# Designing a minibinder for an XRE family regulator

The target is an XRE family transcriptional regulator from Micrococcus.

Target sequence: MDESEIKTALLAEIRAWMGRRQVNQSDMARHMGLTRSAVSRRMSGQQDFTFPELASIAGWLDITLAELFGPVVLQARRSPRTDMVGAGASGSLPRLDSNQQPFD

Starting binder: SRREAIRELRELAERVKDPDVREVGTLLINLYARQPRSGSARALAKFIARFLYEMAEANPLPGLPPPDAESPEEFAEAILRAAQ

Predicted complex (target, then binder):
């Protein structure tokens, strides 16, 4: 895994946590003291977050920095993939994050 | 050498008193140590050096002096040169 892949995966992880916390980029801009445009440039990858900015985001999302980095770095298990429709039919995990749109 | 770069990065990470930052540094260094030698592995070492530099600069700790480099990129390049 190279640096570009890590940065892309970090942005995806931030988006996932923002979804879980039901916050948006306007909320992030308010927290960080940045303009909405400055946040948009960072979230699109046009400009990098600094690492202190990533730490600030983790605190805002109520997670540790290690929780933000761990899935991205160690396992790459958060790679975007199509959901397993058949796996979702198993009765053992009825709430494996209810995906409303199966896509392959 | 690569072993020398790993040792330097681990020594820097050990000086970080914030356990969250130290844990992330350790995760990244361990990933680097398992990578085969390559351009991607060197890029990862650069990423780790920048992480430690920026976190130390933003939150200076006793016994962790600022790097000589004028930027995180300069510090990372110095680590990469030492890792040859």
């Amino acid at each position: 895994m190279d640096e570009s892949e890590i940065k892309t995966a970090l942005l995806a992880e931030i988006r996932a946590w923002m979804g879980r916390r039901q916050v948006n980029q306007s909320d992030m801009a308010r927290h960080m003291g940045l303009t909405r445009s400055a946040v948009s440039r960072r979230m699109s990858g046009q400009q990098d977050f600094t690492f202190p900015e990533l730490a600030s985001i983790a605190g805002w999302l109520d997670i540790t920095l290690a929780e933000l980095f761990g899935p991205v770095v160690l396992q790459a298990r958060r790679s975007p993939r199509t959901d397993m429709v058949g796996a979702g039919a198993s009765g053992s995990l009825p709430r494996l994050d209810s995906n409303q749109q199966p896509f392959d | 050498s690569r072993r020398e770069a790993i040792r330097e990065l681990r020594e820097l990470a050990e000086r970080v008193k914030d356990p969250d930052v130290r844990e992330v540094g350790t995760l990244l260094i361990n990933l680097y140590a398992r990578q085969p030698r390559s351009g991607s592995a060197r890029a990862l070492a650069k990423f780790i050096a920048r992480f430690l530099y920026e976190m130390a600069e933003a939150n200076p700790l006793p016994g962790l002096p600022p790097p000589d480099a004028e930027s995180p990129e300069e510090f990372a390049e110095a680590i990469l040169r030492a890792a040859q």

All structures and binding effects here are computed predictions, not laboratory measurements.

## Asp20Gly

In the binder's second helix, Asp20 rests against target Thr64 and Leu65 and hydrogen-bonds to the backbone of Leu65 and Ala66. What happens with glycine there? Computed binding goes down sharply, with no reliable pose. Glycine has no side chain to accept those bonds, which probably anchor the helix.

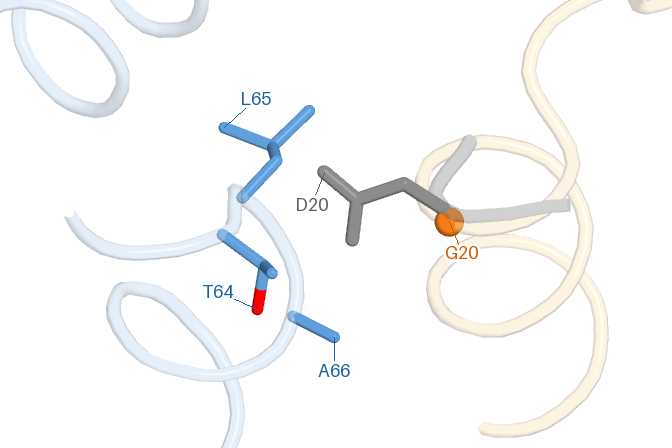
Asp20Gly overlaid on the earlier pose near target Thr64, Leu65 and Ala66, with the old side chain gray, the new residue orange and target residues blue. Dashes in these pictures mark polar contacts in a single prediction; some don't hold up in repeat predictions, and the text doesn't count them.

## Leu28Ile

Further along that helix, Leu28 touches target Val73. Can its isomer stand in? The design is a much poorer predicted binder and has no dependable placement. Isoleucine branches nearer the backbone, which may spoil the fit.

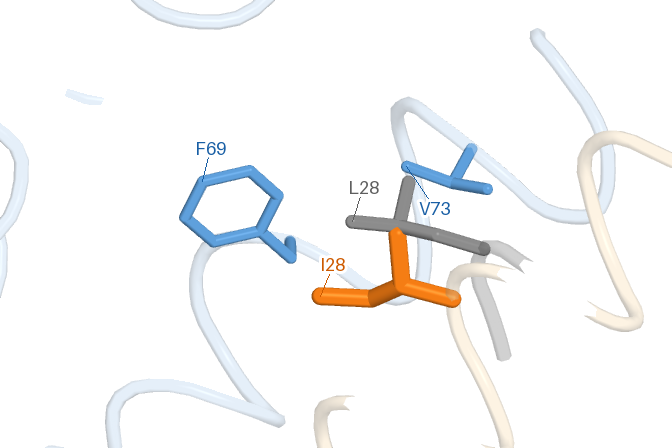
Leu28Ile overlaid on the earlier pose near target Phe69 and Val73.

## Leu31Met

Binder Leu31 only grazes target Val73. How does flexible methionine fare? The calculation disfavors it and leaves the pose uncertain. So faint an original contact does not explain the loss.

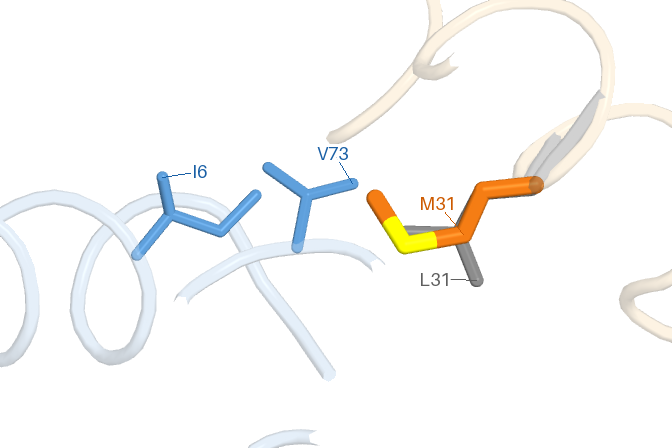
Leu31Met overlaid on the earlier pose near target Ile6 and Val73.

## Val24Glu and Ser40Asp

Binder Val24 sits against target Leu65, Ala66 and Phe69, while Ser40, in the third helix, brushes target Asp2. What do two acids do here? Computed binding falls steeply, and no convincing complex forms. Burying a charge in a hydrophobic patch could be responsible, as could repulsion from Asp2.

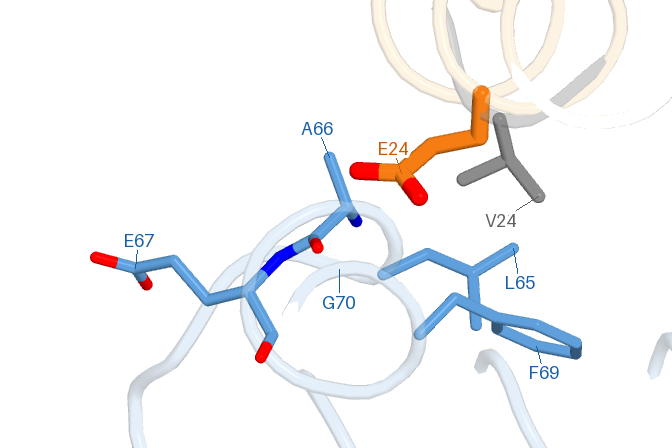
Val24Glu overlaid on the earlier pose near target Leu65, Ala66, Glu67, Phe69 and Gly70.

## Phe51Leu and Glu54Asp

The binder's Phe51 touches the target's own Phe51 and Leu65. Binder Glu54 also lies against target Phe51 and hydrogen-bonds to its backbone. Can both be shortened? The pair is strongly disfavored by the calculation, with no trustworthy pose. Either residue may now fall short of its partners.

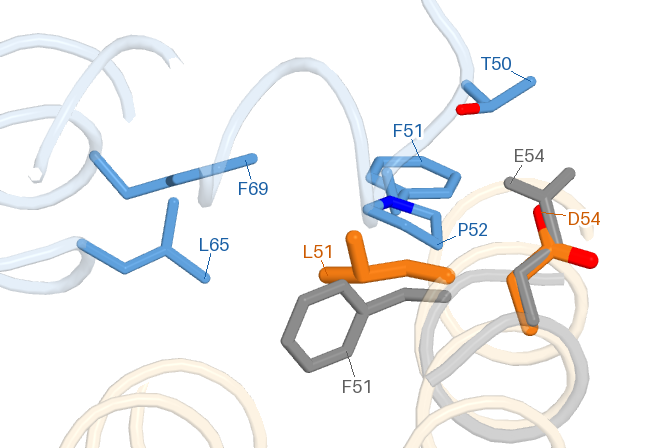
Phe51Leu and Glu54Asp overlaid on the earlier pose near target Thr50, Phe51, Pro52, Leu65 and Phe69.

## Leu44Tyr

Binder Leu44, in the third helix, makes glancing contact with target Ile6. What does a phenolic ring bring? The result is a far poorer predicted binder that cannot be placed with confidence. Tyrosine may be too bulky for this spot.

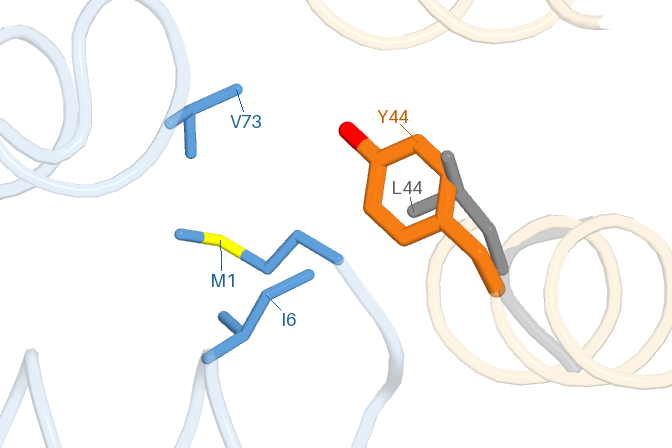
Leu44Tyr overlaid on the earlier pose near target Met1, Ile6 and Val73.

## Asp20Leu

Binder Asp20 both touches target Thr64 and Leu65 and bonds to the nearby backbone. Does a similarly shaped hydrocarbon serve? Computed binding drops a long way, leaving the pose unresolved. Shape alone apparently cannot replace the hydrogen bonds.

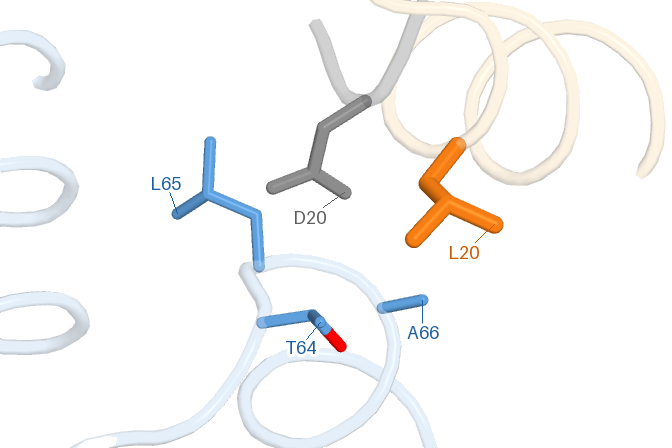
Asp20Leu near target Thr64, Leu65 and Ala66.

## Asp20Glu and Phe47Gln

This design lengthens the binder acid that bonds to the backbone of target Leu65 and Ala66. It also replaces the third helix's Phe47, which contacts target Glu3, Ile6, Phe51 and Phe69. How does the combination do? The calculation heavily disfavors it and finds no credible pose. Losing a large hydrophobic contact is a plausible cause, but this design cannot separate the changes.

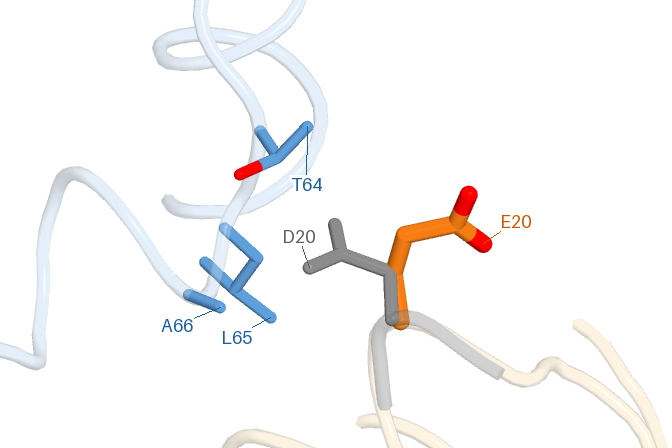
Asp20Glu overlaid on the earlier pose near target Thr64, Leu65 and Ala66.

## Ala43Ser

Binder Ala43 lightly touches target Glu3. What does adding a hydroxyl do? Computed binding goes up, and this design replaces the starting binder as the current lead. Ser43 meets target Asp2 and hydrogen-bonds to the Glu3 backbone, suggesting that a small polar group suits this acidic edge.

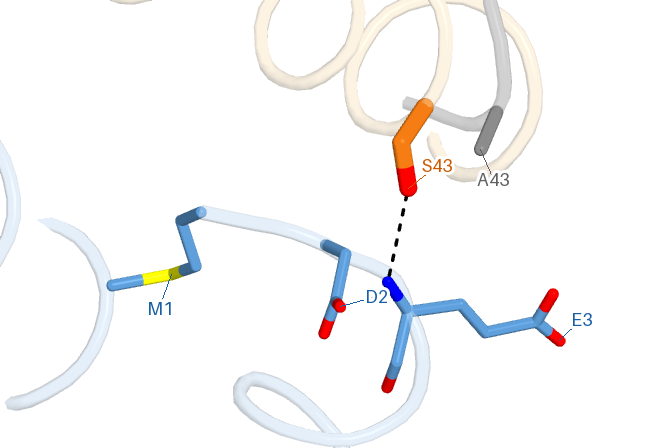
Ala43Ser near target Met1, Asp2 and Glu3.

## Phe47Ile

In the current lead, Phe47 lies against target Ile6, Phe51 and Phe69. Is isoleucine an adequate substitute? It makes a much poorer predicted binder. Ile47 touches target Glu3 and Ile6 but neither aromatic ring, and binder Ser43 loses its backbone bond. The position seems to need phenylalanine's reach as well as its hydrophobicity.

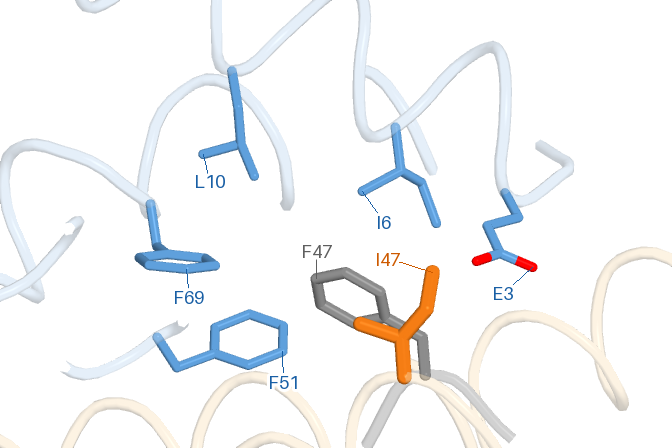
Phe47Ile near target Glu3, Ile6, Leu10, Phe51 and Phe69.

## Leu27Ala and Asn30Glu

In the binder's second helix, Leu27 skims target Val73, and Asn30 has no lasting target contact. What follows from trimming one and charging the other? The pair is favored by the calculation and becomes the current lead.

The pose shifts, with Ala27 settling against Val73 and Glu30 brushing target Ala76. Binder Glu23 gains a salt bridge to target Arg77, while binder Arg34 no longer sits near that like charge. Binder Leu28 trades target Phe69 for Val72, Leu31 reaches target Met1, and Ser43 leaves target Asp2. The smaller alanine may let the helix seat differently, though neither change earns sole credit.

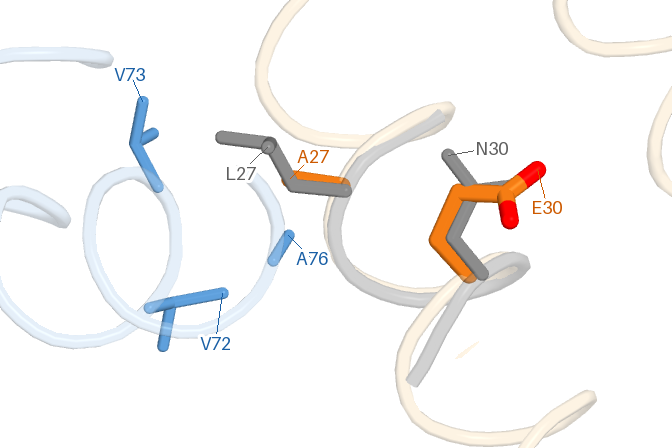
Leu27Ala and Asn30Glu near target Val72, Val73 and Ala76, with the old binder overlaid on the new pose.

## Glu23Trp

Binder Glu23 touches target Ala66 and pairs with Arg77. How does a large aromatic compare? Computed binding goes down. Trp23 keeps the Ala66 contact, but the salt bridge disappears and the pose moves. Binder Ser43 bonds to the target Glu3 backbone, while Leu31 loses target Met1 and Gln75. The charge pair probably helps hold the helix in position.

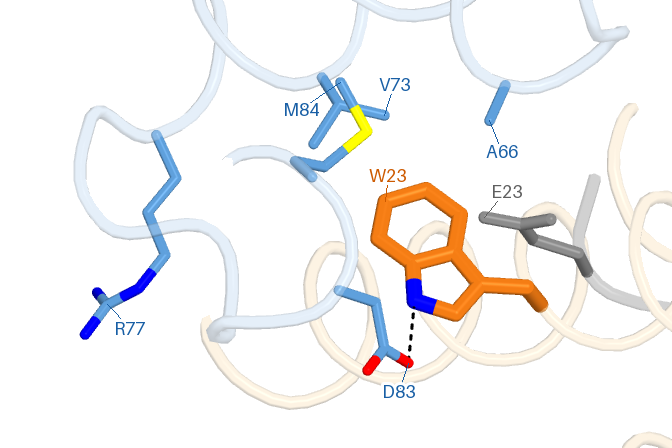
Glu23Trp near target Ala66, Val73, Arg77, Asp83 and Met84.

## Ile48Val

Binder Ile48, in the third helix, has no consistent contact with the target. Does removing one carbon matter? The design is a better predicted binder and takes over as the current lead. Val48 also stays clear of the target, but binder Phe51 gains target Phe69, and binder Arg50 loses its salt bridge to target Glu3. Repacking within the binder may be responsible, though the contacts offer no direct explanation.

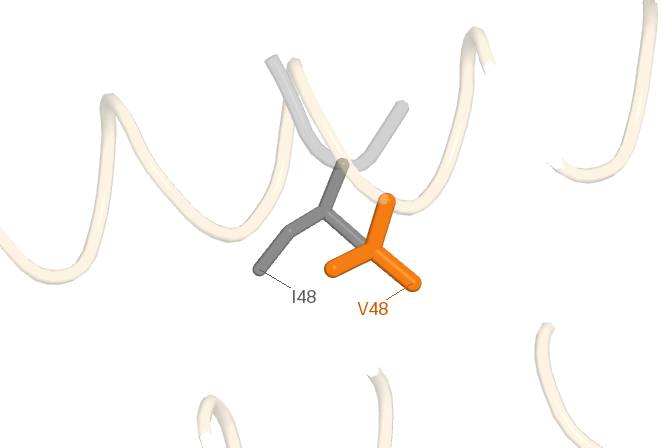
Ile48Val, with no target residue close enough to draw.

## Leu44Ala

Binder Leu44 now grazes target Met1, Glu3 and Ile6. What if it shrinks to alanine? The calculation disfavors the change. Ala44 makes no stable contact, and binder Phe51 loses target Phe69, although binder Ala58 picks up target Pro52. Taken with the tyrosine result, this suggests a medium-sized side chain fits best.

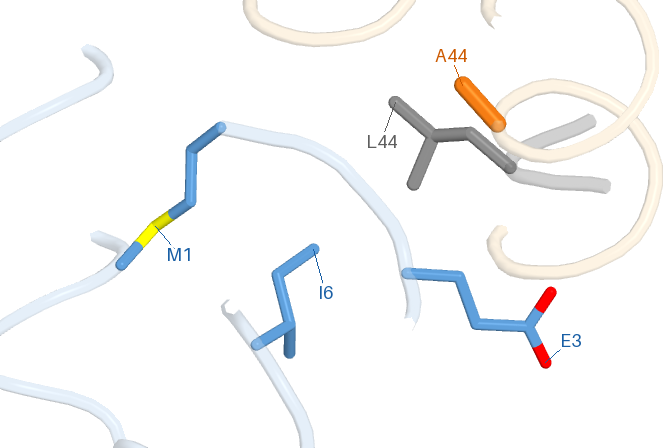
Leu44Ala near target Met1, Glu3 and Ile6.

## Phe51Met and Ile79Val

Binder Phe51 contacts target Phe51, Leu65 and Phe69, whereas Ile79, in the fourth helix, has no regular target partner. What comes of changing both? Computed binding rises, making this the current lead.

Met51 lies against target Phe51 and Leu54, and Val79 remains off the interface. Binder Val21 gains target Phe51 and Leu65, and Leu28 gains target Ile6. Meanwhile, binder Phe47 loses target Phe51, and Met55 loses target Pro52. Unbranched methionine may adapt to this patch better than a ring or the leucine tried earlier, but neither substitution at 51 is tested alone.

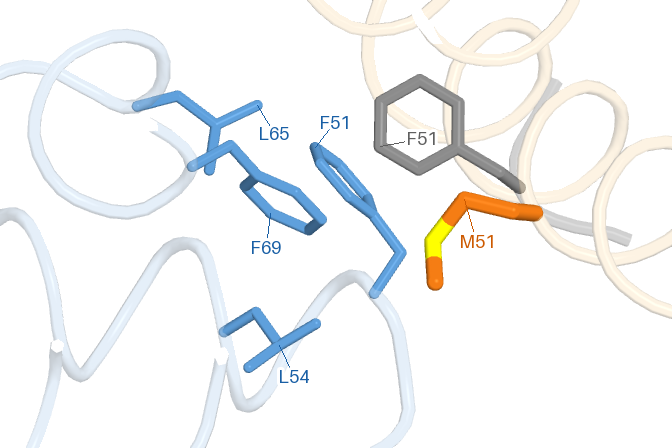
Phe51Met near target Phe51, Leu54, Leu65 and Phe69.

## Asp20Glu

Binder Asp20 still bonds to the backbone of target Leu65 and Ala66. How does glutamate do on its own? Computed binding is essentially unchanged, so the current lead keeps aspartate. Glu20 preserves both bonds and adds one to target Thr64, while binder Val24 and Ala27 lose target Ala66 and Val72, respectively. Either acid seems to serve. That points to Phe47Gln as the problem in the earlier pair, although the surrounding binder now differs.

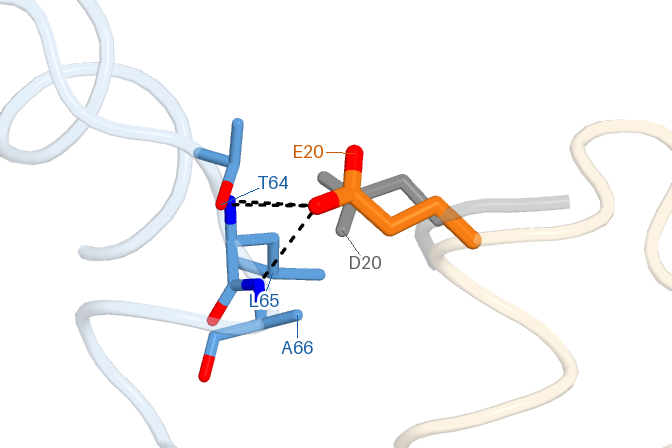
Asp20Glu near target Thr64, Leu65 and Ala66.

## Asp20Tyr

Can tyrosine's hydroxyl take over the bonds from binder Asp20 to the target backbone? This design is a far poorer predicted binder. Tyr20 touches only target Ala66 and forms neither bond, and binder Ala27 and Leu31 both lose target Val72. As with glycine and leucine, the missing carboxylate is the likely cause.

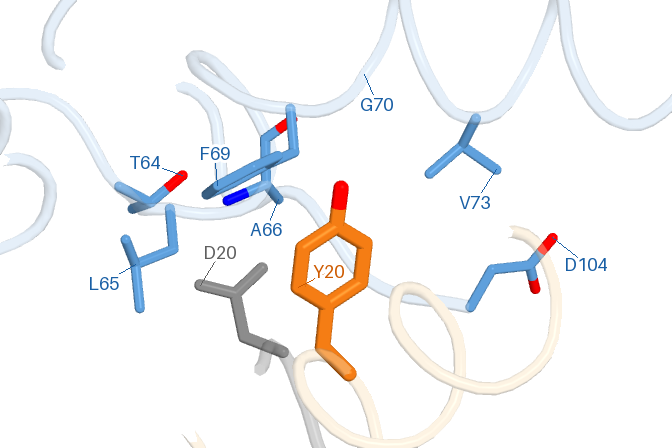
Asp20Tyr near target Thr64, Leu65, Ala66, Phe69, Gly70, Val73 and Asp104.

## Ala27Leu and Glu77Ala

Binder Ala27 nestles against target Val72 and Val73, and Glu77, in the binder's fourth helix, has no persistent target contact. What happens when leucine returns and that acid goes? Computed binding goes down sharply. Leu27 keeps only Val73, Ala77 stays off the interface, and the pose shifts. Binder Glu23 loses its salt bridge to target Arg77, and binder Arg34 again approaches that positive charge. This partly reverses the earlier rearrangement, suggesting that position 27 should stay small, though Glu77Ala may contribute.

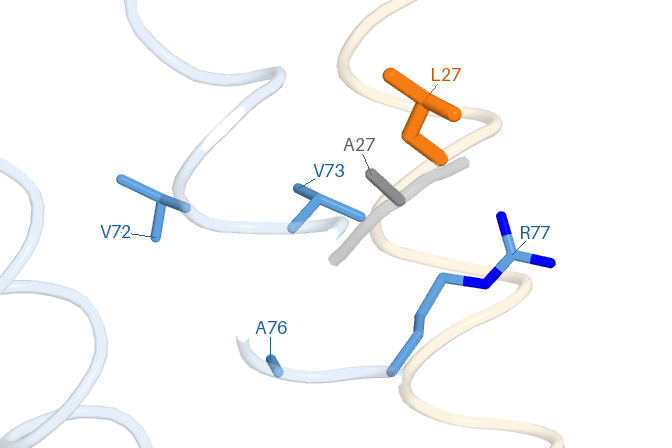
Ala27Leu near target Val72, Val73, Ala76 and Arg77.

## The final design

The best design overall carries Leu27Ala, Asn30Glu, Ala43Ser, Ile48Val, Phe51Met and Ile79Val. It is a far better predicted binder than the start, with a confidently modelled interface.

Final binder: SRREAIRELRELAERVKDPDVREVGTALIELYARQPRSGSARSLAKFVARMLYEMAEANPLPGLPPPDAESPEEFAEAVLRAAQ

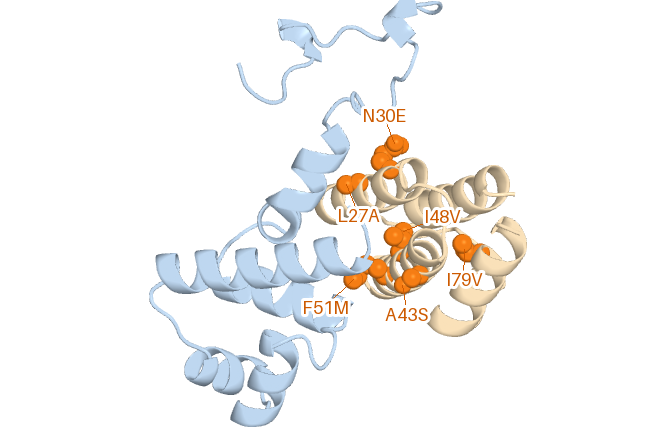
The final complex, with the target pale blue, the binder pale orange and side chains that differ from the start as orange spheres.

## What this target wants from a binder

The predictions favor a hydrophobic face held by a few polar anchors. On the binder's second helix, those are an acid at 20 for the backbone of target Leu65 and Ala66, and Glu23 for target Arg77. In the final model, binder Arg34 also bonds to the backbone of target Gln75, Ala76 and Arg78. Binder Val21 and Val24 cover target Leu65, while a small Ala27 and leucines at 28 and 31 gather around target Val72.

On the third helix, the calculation favors a small hydroxyl at 43 beside target Glu3, a medium-sized leucine at 44 and phenylalanine at 47 against target Ile6. The best design meets target Phe51 with flexible Met51 and hydrogen-bonding Glu54.

The predictions argue against removing the acids at 20 or 23, swapping the leucines at 28 or 31 even for close relatives, making 44 tiny or bulky, and losing the ring at 47. Charge at 24, bulk at 27 and shorter residues at 51 and 54 also look risky, though that evidence comes only from paired changes.